The binder covers a largely helical face of the tellurite resistance protein TerB from Cryptobacteroides. Leucine, methionine and alanine side chains form a nonpolar patch on this face, bordered by polar and charged residues in the helices and adjoining loops. All structures and binding outcomes described here come from computation, not from experiment.

Target sequence: MTFSADEFVAIMYVAKAMAMADDKVEKAELSVIVNELRRFGIDDPGMADKVFKMADEIDSATALSLISKMDDDQKTYVAAYLGSLMCIDQDINETEMALWRMVCTMCNLPTMTARQALEIMASL

Starting binder, a 68-residue minibinder: SMRKMVKKIAEFLEEQGPLFKGQAKFLKEMVGSSEEALSNLNKEKLIDQIFEYLDEEQQKQLYARLNQ

Backbone model:
């Protein structure tokens, strides 16, 4: 499974929005974001920098539109990845949960629990 | 319009407390999106999802605001 640069930008936009949902920026969440880029074969430092710069320039409706057009396997990964971000600090943040559910509904992503999201990410 | 509806929802949620802060912030940024991007959103799904997090009084208040 692979994503285009534009698709990565959309995912990173939403991931950043979830990380900042309660006005906190956590270093652990940034590490998870970077590590996911590596899992999908972005081993070029120039591509990673491009994706981060583009994520600052995209708008939220465009990000959701790009995610909503993904195939079913890609959508399952995105839902699981975003859900796993909530669990980094061992406490599920209700504000992030609400945002995650809203994004999943708006993008027509598969329904899953936070536990299922972790299990999916662990199996990759 | 979709933009006007998104703005009303975001402003309402911002008033309801900290649980809604992430949703409100995300929707406020969405207000600035292009009309083409906004037209791709499913407003019924958005409203239904928001309502799941509101109590009955909050639902009545949001419904009234959206019909203004």
């Amino acid at each position: 499974m692979t994503f285009s640069a534009d698709e990565f930008v959309a995912i990173m936009y939403v991931a950043k929005a979830m990380a900042m949902a309660d006005d906190k920026v956590e270093k652990a969440e940034l590490s998870v974001i970077v590590n996911e880029l590596r899992r999908f074969g972005i081993d070029d430092p120039g591509m990673a920098d491009k994706v981060f710069k583009m994520a600052d320039e995209i708008d939220s409706a465009t990000a959701l539109s790009l995610i909503s057009k993904m195939d079913d396997d890609q959508k399952t990964y995105v839902a699981a990845y975003l859900g796993s971000l909530m669990c980094i600090d061992q406490d599920i943040n209700e504000t992030e949960m609400a945002l995650w559910r809203m994004v999943c509904t708006m993008c027509n992503l598969p329904t899953m629990t936070a536990r299922q999201a972790l299990e999916i990410m662990a199996s990759l | 319009s979709m933009r006007k509806m998104v703005k009303k929802i975001a402003e309402f949620l911002e008033e309801q407390g900290p649980l809604f802060k992430g949703q409100a912030k995300f929707l406020k940024e969405m207000v600035g999106s292009s009309e083409e991007a906004l037209s791709n959103l499913n407003k019924e799904k958005l409203i239904d999802q928001i309502f799941e997090y509101l109590d009955e009084e909050q639902q009545k208040q949001l419904y009234a605001r959206l019909n203004q």

The binder's second helix lays F26 and M30 against the nonpolar patch, and its third and fourth helices cover the neighbouring surface. Each round mutates the running best and is compared with it. Target residues are always labelled as such, and all others belong to the binder.

## Round 1: positions 33, 38, 49 and 53

With S33A, L38E, Q49M and Y53E together, predicted binding is far weaker. The mutations remove the side chains that hydrogen-bond to target D59 and T105, put a charge near target A61, and replace the ring lying against target A98 and R101. The model cannot place the variant reliably, and no single mutation can be blamed.

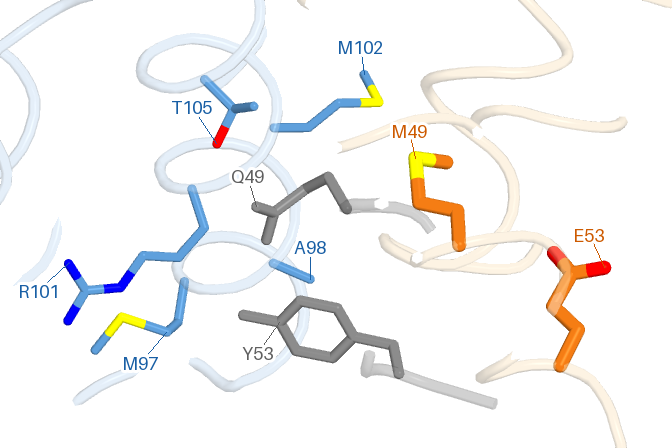
Q49M and Y53E, overlaid on the earlier pose near target A98, R101, M102 and T105, with old side chains in gray, new ones in orange and target residues in blue. Each close-up shows one of several predicted models, with close polar atoms joined by dashes; the text counts only contacts that most of the models share.

## Round 2: position 25

K25R, in the second helix, leaves predicted binding essentially unchanged. Arginine preserves the lysine's salt bridge to target D23 and adds a hydrogen bond to the backbone of target M20. Either positive residue seems to serve, and K25 stays.

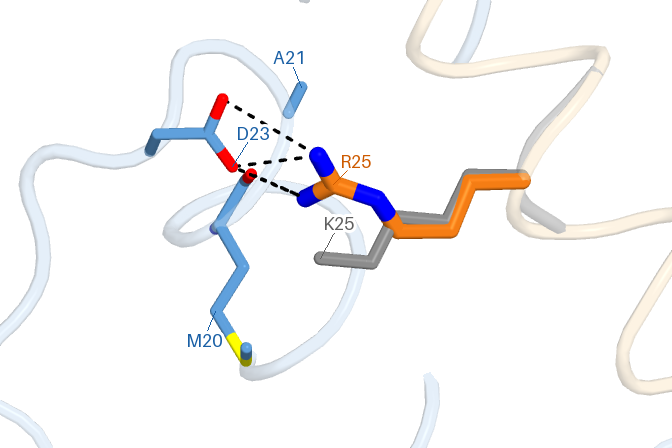
K25R beside target M20, A21 and D23.

## Round 3: positions 18, 21, 38 and 41

The combination of P18I, K21Y, L38I and L41F is predicted to diminish binding sharply. Tyrosine cannot reproduce the salt bridge from K21 to target D23, and phenylalanine adds bulk where L41 fits against target L64 and M106. Either could matter, but no dependable complex emerges to show which.

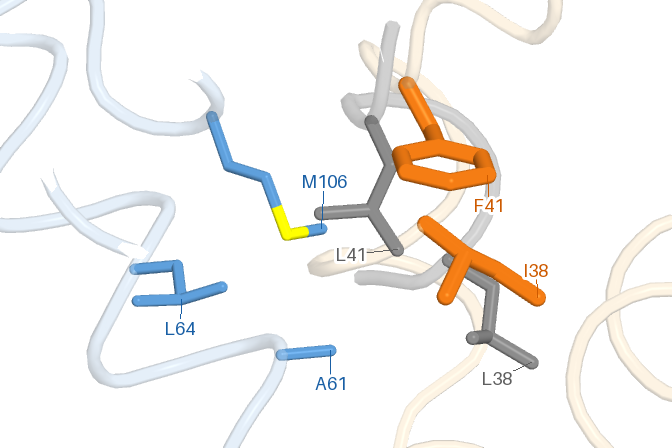
L41F and L38I, overlaid on the earlier pose near target A61, L64 and M106.

## Round 4: positions 26, 37, 41 and 49

A variant carrying F26M, A37E, L41H and Q49E is much less likely to bind, by the model. It gives up the ring of F26, which rests among target Y13, A17, L64, L99 and M102, and brings polar groups to the nonpolar contacts of A37 and L41. Its placement is uncertain, and the separate effects remain unresolved.

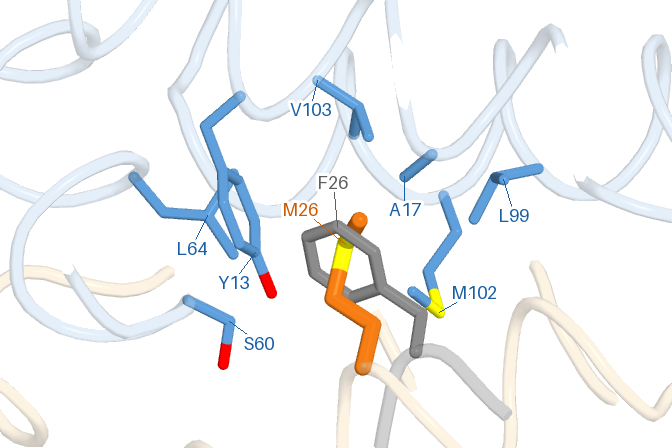
F26M among target Y13, A17, L64, L99 and M102.

## Round 5: positions 23, 26, 33 and 61

Predicted binding is reduced by Q23A, F26M, S33A and Q61E. Methionine at 26 touches target S60, L99 and V103 but loses the ring's contacts with target Y13, A17, L64 and M102. A23 no longer reaches target A98, A33 cannot hydrogen-bond to target D59, and position 61 stays clear of the interface. Poorer filling of the nonpolar patch is a plausible cause, though it is not isolated.

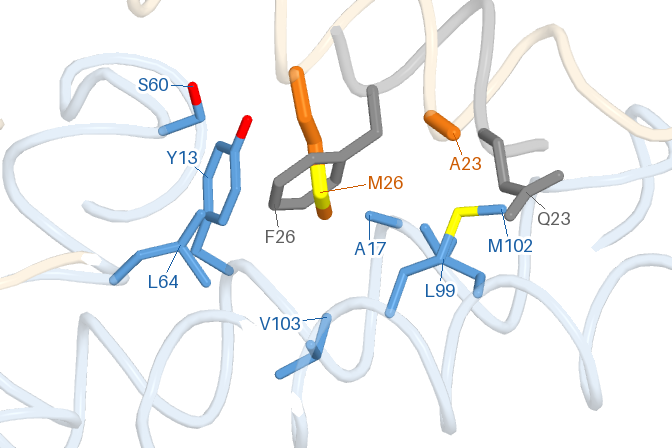
F26M and Q23A with target Y13, A17, L64, L99 and M102.

## Round 6: position 23

Q23N is predicted to be harmless. The shorter amide still lies against target A98 and M102 and gains a hydrogen bond to the backbone of the former, while P18 loses its bond to target T95. With no net advantage, Q23 is retained.

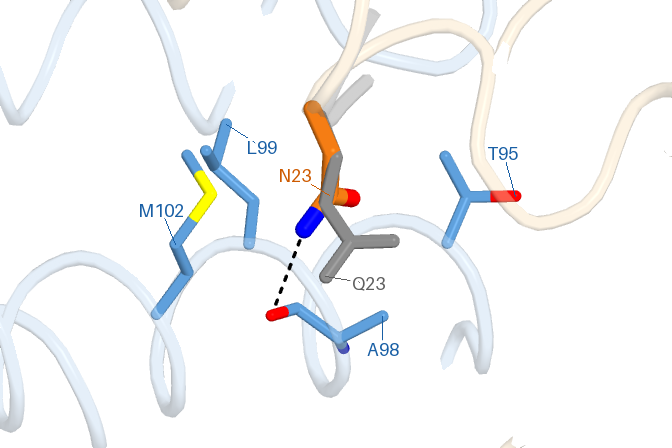
Q23N near target T95, A98, L99 and M102.

## Round 7: position 45

Predicted binding is weaker with K45T, in the fourth helix. Threonine still touches target T105 but lacks the lysine's hydrogen bond to target N108. The salt bridge between K25 and target D23 also disappears, so the cost may reflect a wider shift as much as the local loss.

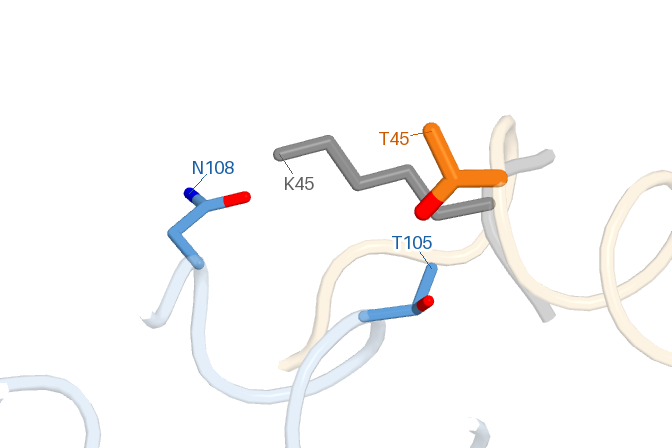
K45T beside target T105 and N108.

## Round 8: position 53

Y53Q is predicted to boost binding, and the variant becomes the running best. The tyrosine, in the fourth helix, lies against target A98 and R101, whereas glutamine only grazes target A98. F26 also loses touch with target Y13. These contacts do not explain the gain, although a smaller polar residue may be easier to accommodate here.

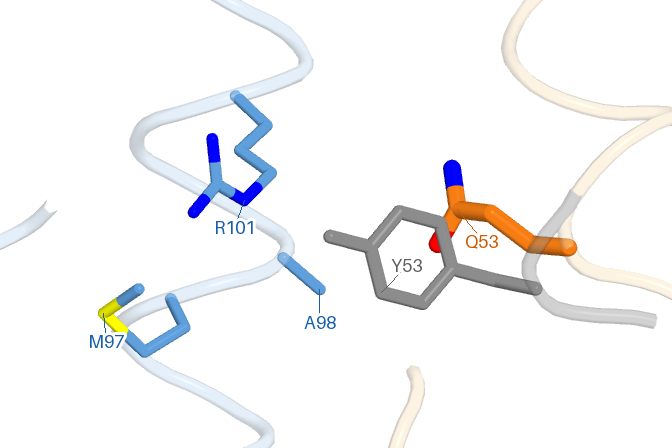
Y53Q next to target M97, A98 and R101.

## Round 9: position 26

F26N makes binding far less likely, by the model, and leaves no credible bound arrangement. In the running best, the ring sits among target A17, L64, L99, M102 and V103. Asparagine is probably too small to fill this hollow, and its amide would find few polar partners there. This single mutation marks F26 as an anchor.

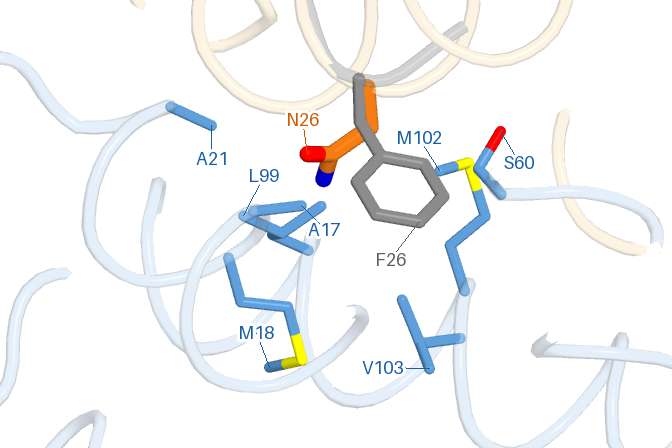
F26N, overlaid on the earlier pose among target A17, L99, M102 and V103.

## Round 10: position 23

Q23R is predicted to be very harmful. Arginine keeps the glutamine's contacts with target A98 and M102 but loses target L99. Hydrogen bonds to the backbones of target M20 and A61 vanish, while N40 and N42 form new ones. Since asparagine is tolerated, a long, charged side chain may be what this mostly nonpolar site resists.

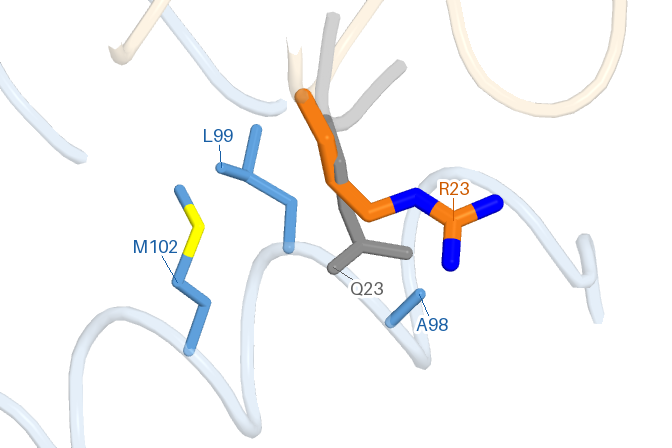
Q23R against target A98, L99 and M102.

## Round 11: position 21

Predicted binding holds steady with K21R. The lysine, in the second helix, forms a salt bridge to target D23, which the arginine only brushes. That bridge therefore appears to contribute little by itself, and the running best keeps K21.

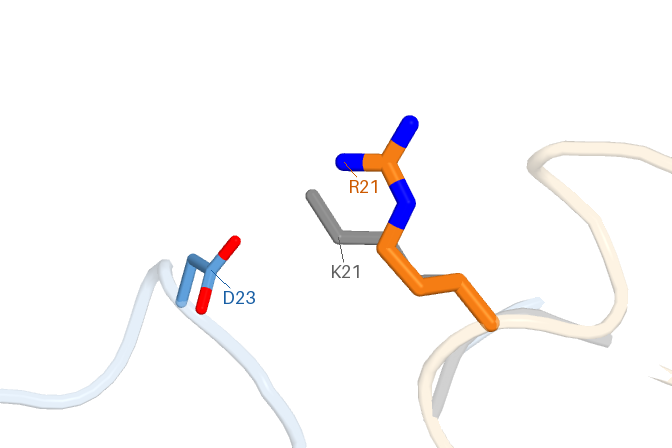
K21R near target D23.

## Round 12: position 49

With Q49E, predicted binding is stronger, and the mutation is carried forward. Glutamate retains the glutamine's contact with target M102 and hydrogen bond to target T105, and now also meets target R101. A negative charge beside that arginine is a likely source of the gain. Elsewhere, F26 regains target Y13 and N40 bonds to target S65. The same mutation appears in round 4, where its companions probably mask any benefit.

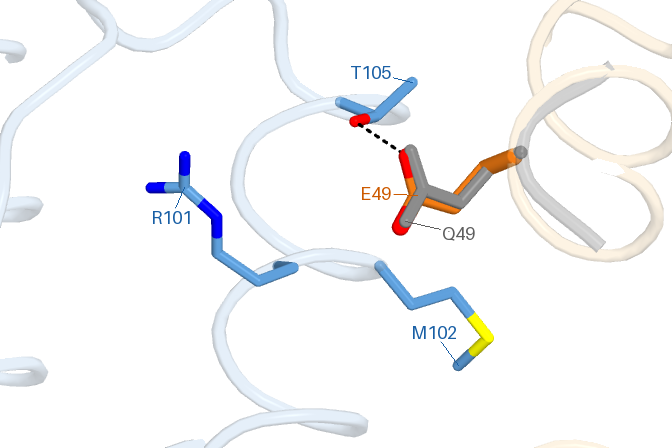
Q49E with target R101, M102 and T105.

## Round 13: position 37

A37I, in the third helix, greatly reduces predicted binding. Both alanine and isoleucine touch target A61, so the extra bulk finds no new partner. L41 loses target A61 and E49 loses target M102, although other contacts form. The branched side chain may prevent the helix from settling closely.

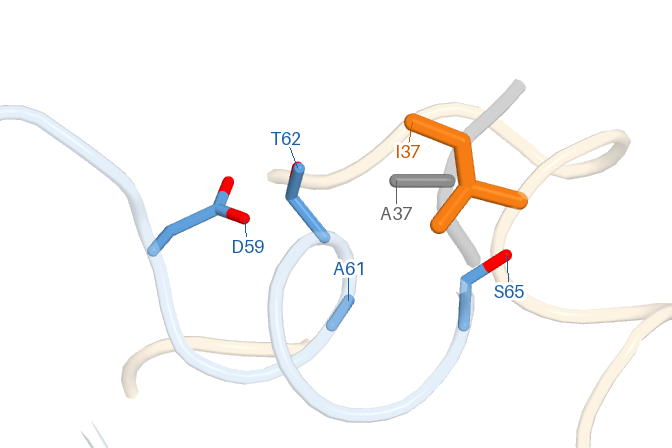
A37I near target D59, A61, T62 and S65.

## Round 14: positions 19, 30, 46 and 49

Together, L19M, M30F, L46N and E49K make predicted binding much weaker. E49K puts a positive charge beside target R101, L46N makes the contact with target M102 and M106 polar, and M30F brings a rigid ring to target S60 and A61. Each is a possible liability, but the modelled complex is too uncertain to distinguish them.

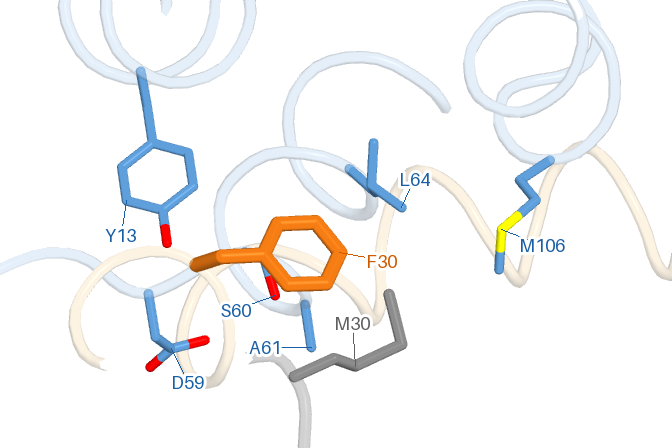
M30F, overlaid on the earlier pose near target S60, A61, L64 and M106.

## Round 15: position 30

M30W is predicted to diminish binding severely. Tryptophan touches target A61 and M106, but the methionine's packing and backbone hydrogen bond with target S60 are gone. S33 also loses its bond to target D59, and K21 its bridge to target D23. The site seems to suit a slender, flexible chain better than a broad ring.

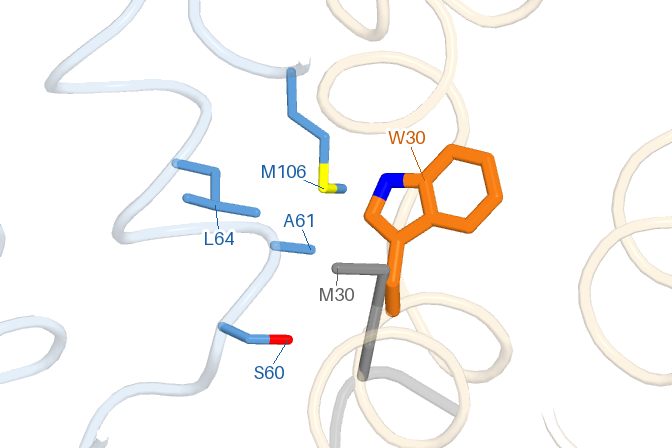
M30W beside target S60, A61, L64 and M106.

## Round 16: positions 25, 29, 45 and 52

K25R, E29D, K45G and E52S improve predicted binding, and all four enter the running best. Where E29 bonds only to target Y13, the shorter D29 also bonds to the side chain and backbone of target S60. R25 engages target D23 and the backbone of target M20, which K25 now scarcely reaches. G45 gives up the bond to target N108, and position 52 has no lasting contact with the target.

The bonds around D29 offer an attractive explanation, but that mutation is never tested alone, and K25R alone is neutral in an earlier background. Evidently a lysine at 45 is not indispensable, despite round 7.

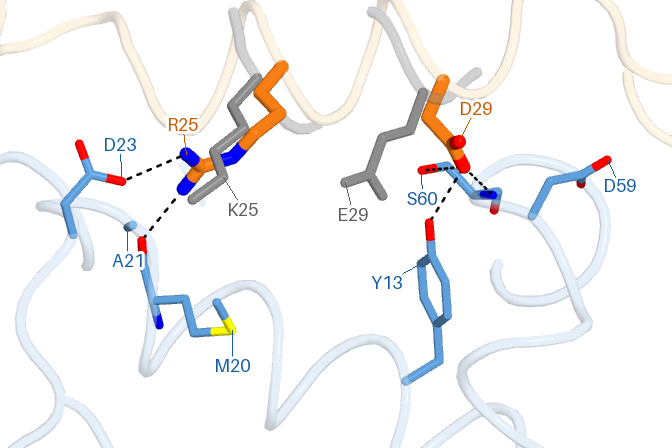
E29D and K25R with target Y13, M20, D23, D59 and S60.

## Round 17: position 33

S33A makes no appreciable difference to predicted binding. The loop serine hydrogen-bonds to target D59, whereas alanine makes only glancing contact with target D59 and A61. The bond seems dispensable in this background, and S33 stays.

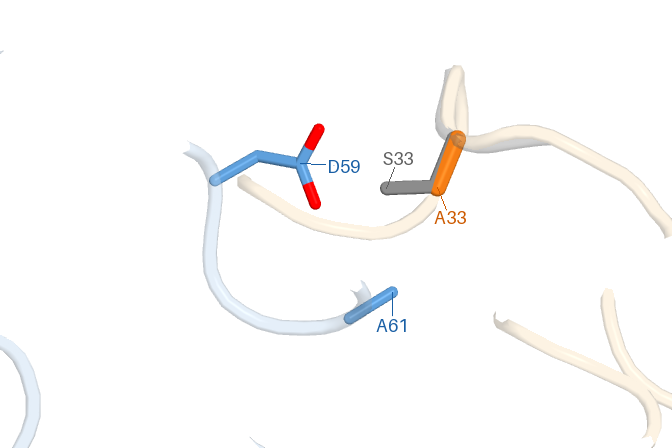
S33A beside target D59 and A61.

## Round 18: positions 23, 26, 40 and 45

Predicted binding is far weaker with Q23W, F26N, N40R and G45N, and the model finds no trustworthy placement. The mutations replace the amides that bond to target A98 and S65 and remove the anchoring ring. Given round 9, F26N could be sufficient, so little can be concluded about the other three.

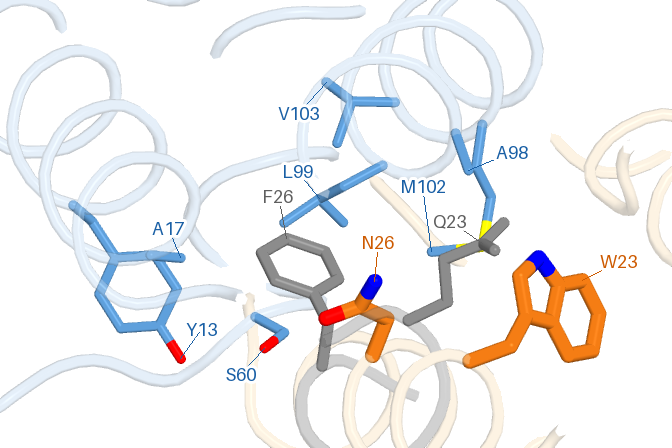
F26N and Q23W, overlaid on the earlier pose near target Y13, A17, A98, L99 and M102.

## What the target favors

The best design overall comes from round 16 and carries K25R, E29D, K45G, Q49E, E52S and Y53Q. Its predicted binding is far stronger than that of the starting binder, and its interface is modelled with confidence.

Final binder: SMRKMVKKIAEFLEEQGPLFKGQARFLKDMVGSSEEALSNLNKEGLIDEIFSQLDEEQQKQLYARLNQ

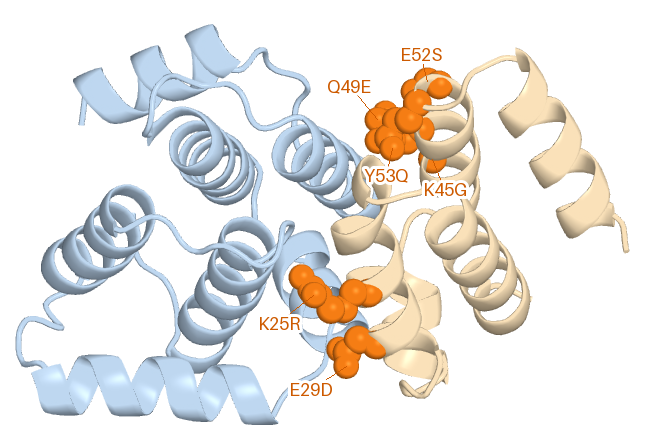
The final complex, with the target in pale blue, the binder in pale orange and side chains that differ from the start as orange spheres.

The predictions favor a nonpolar core built on phenylalanine at 26, set among target Y13, A17, L64, L99, M102 and V103. Methionine at 30 and alanine at 37 fit against target A61. Leucines at 27, 41 and 46 cover target M106, although none is tested singly.

Around this core, the model favors polar residues matched to their neighbours. Glutamate at 49 forms a salt bridge with target R101 in the final design, and glutamine at 53 and a neutral amide at 23 bond to the backbone of target A98. Aspartate at 29 and arginine at 25 fit target S60 and D23 respectively, with support only as part of a combination. Positions 21 and 33 tolerate conservative changes.

The predictions argue against a small polar residue at 26, arginine at 23, added bulk at 30 or 37 and, less strongly, threonine at 45.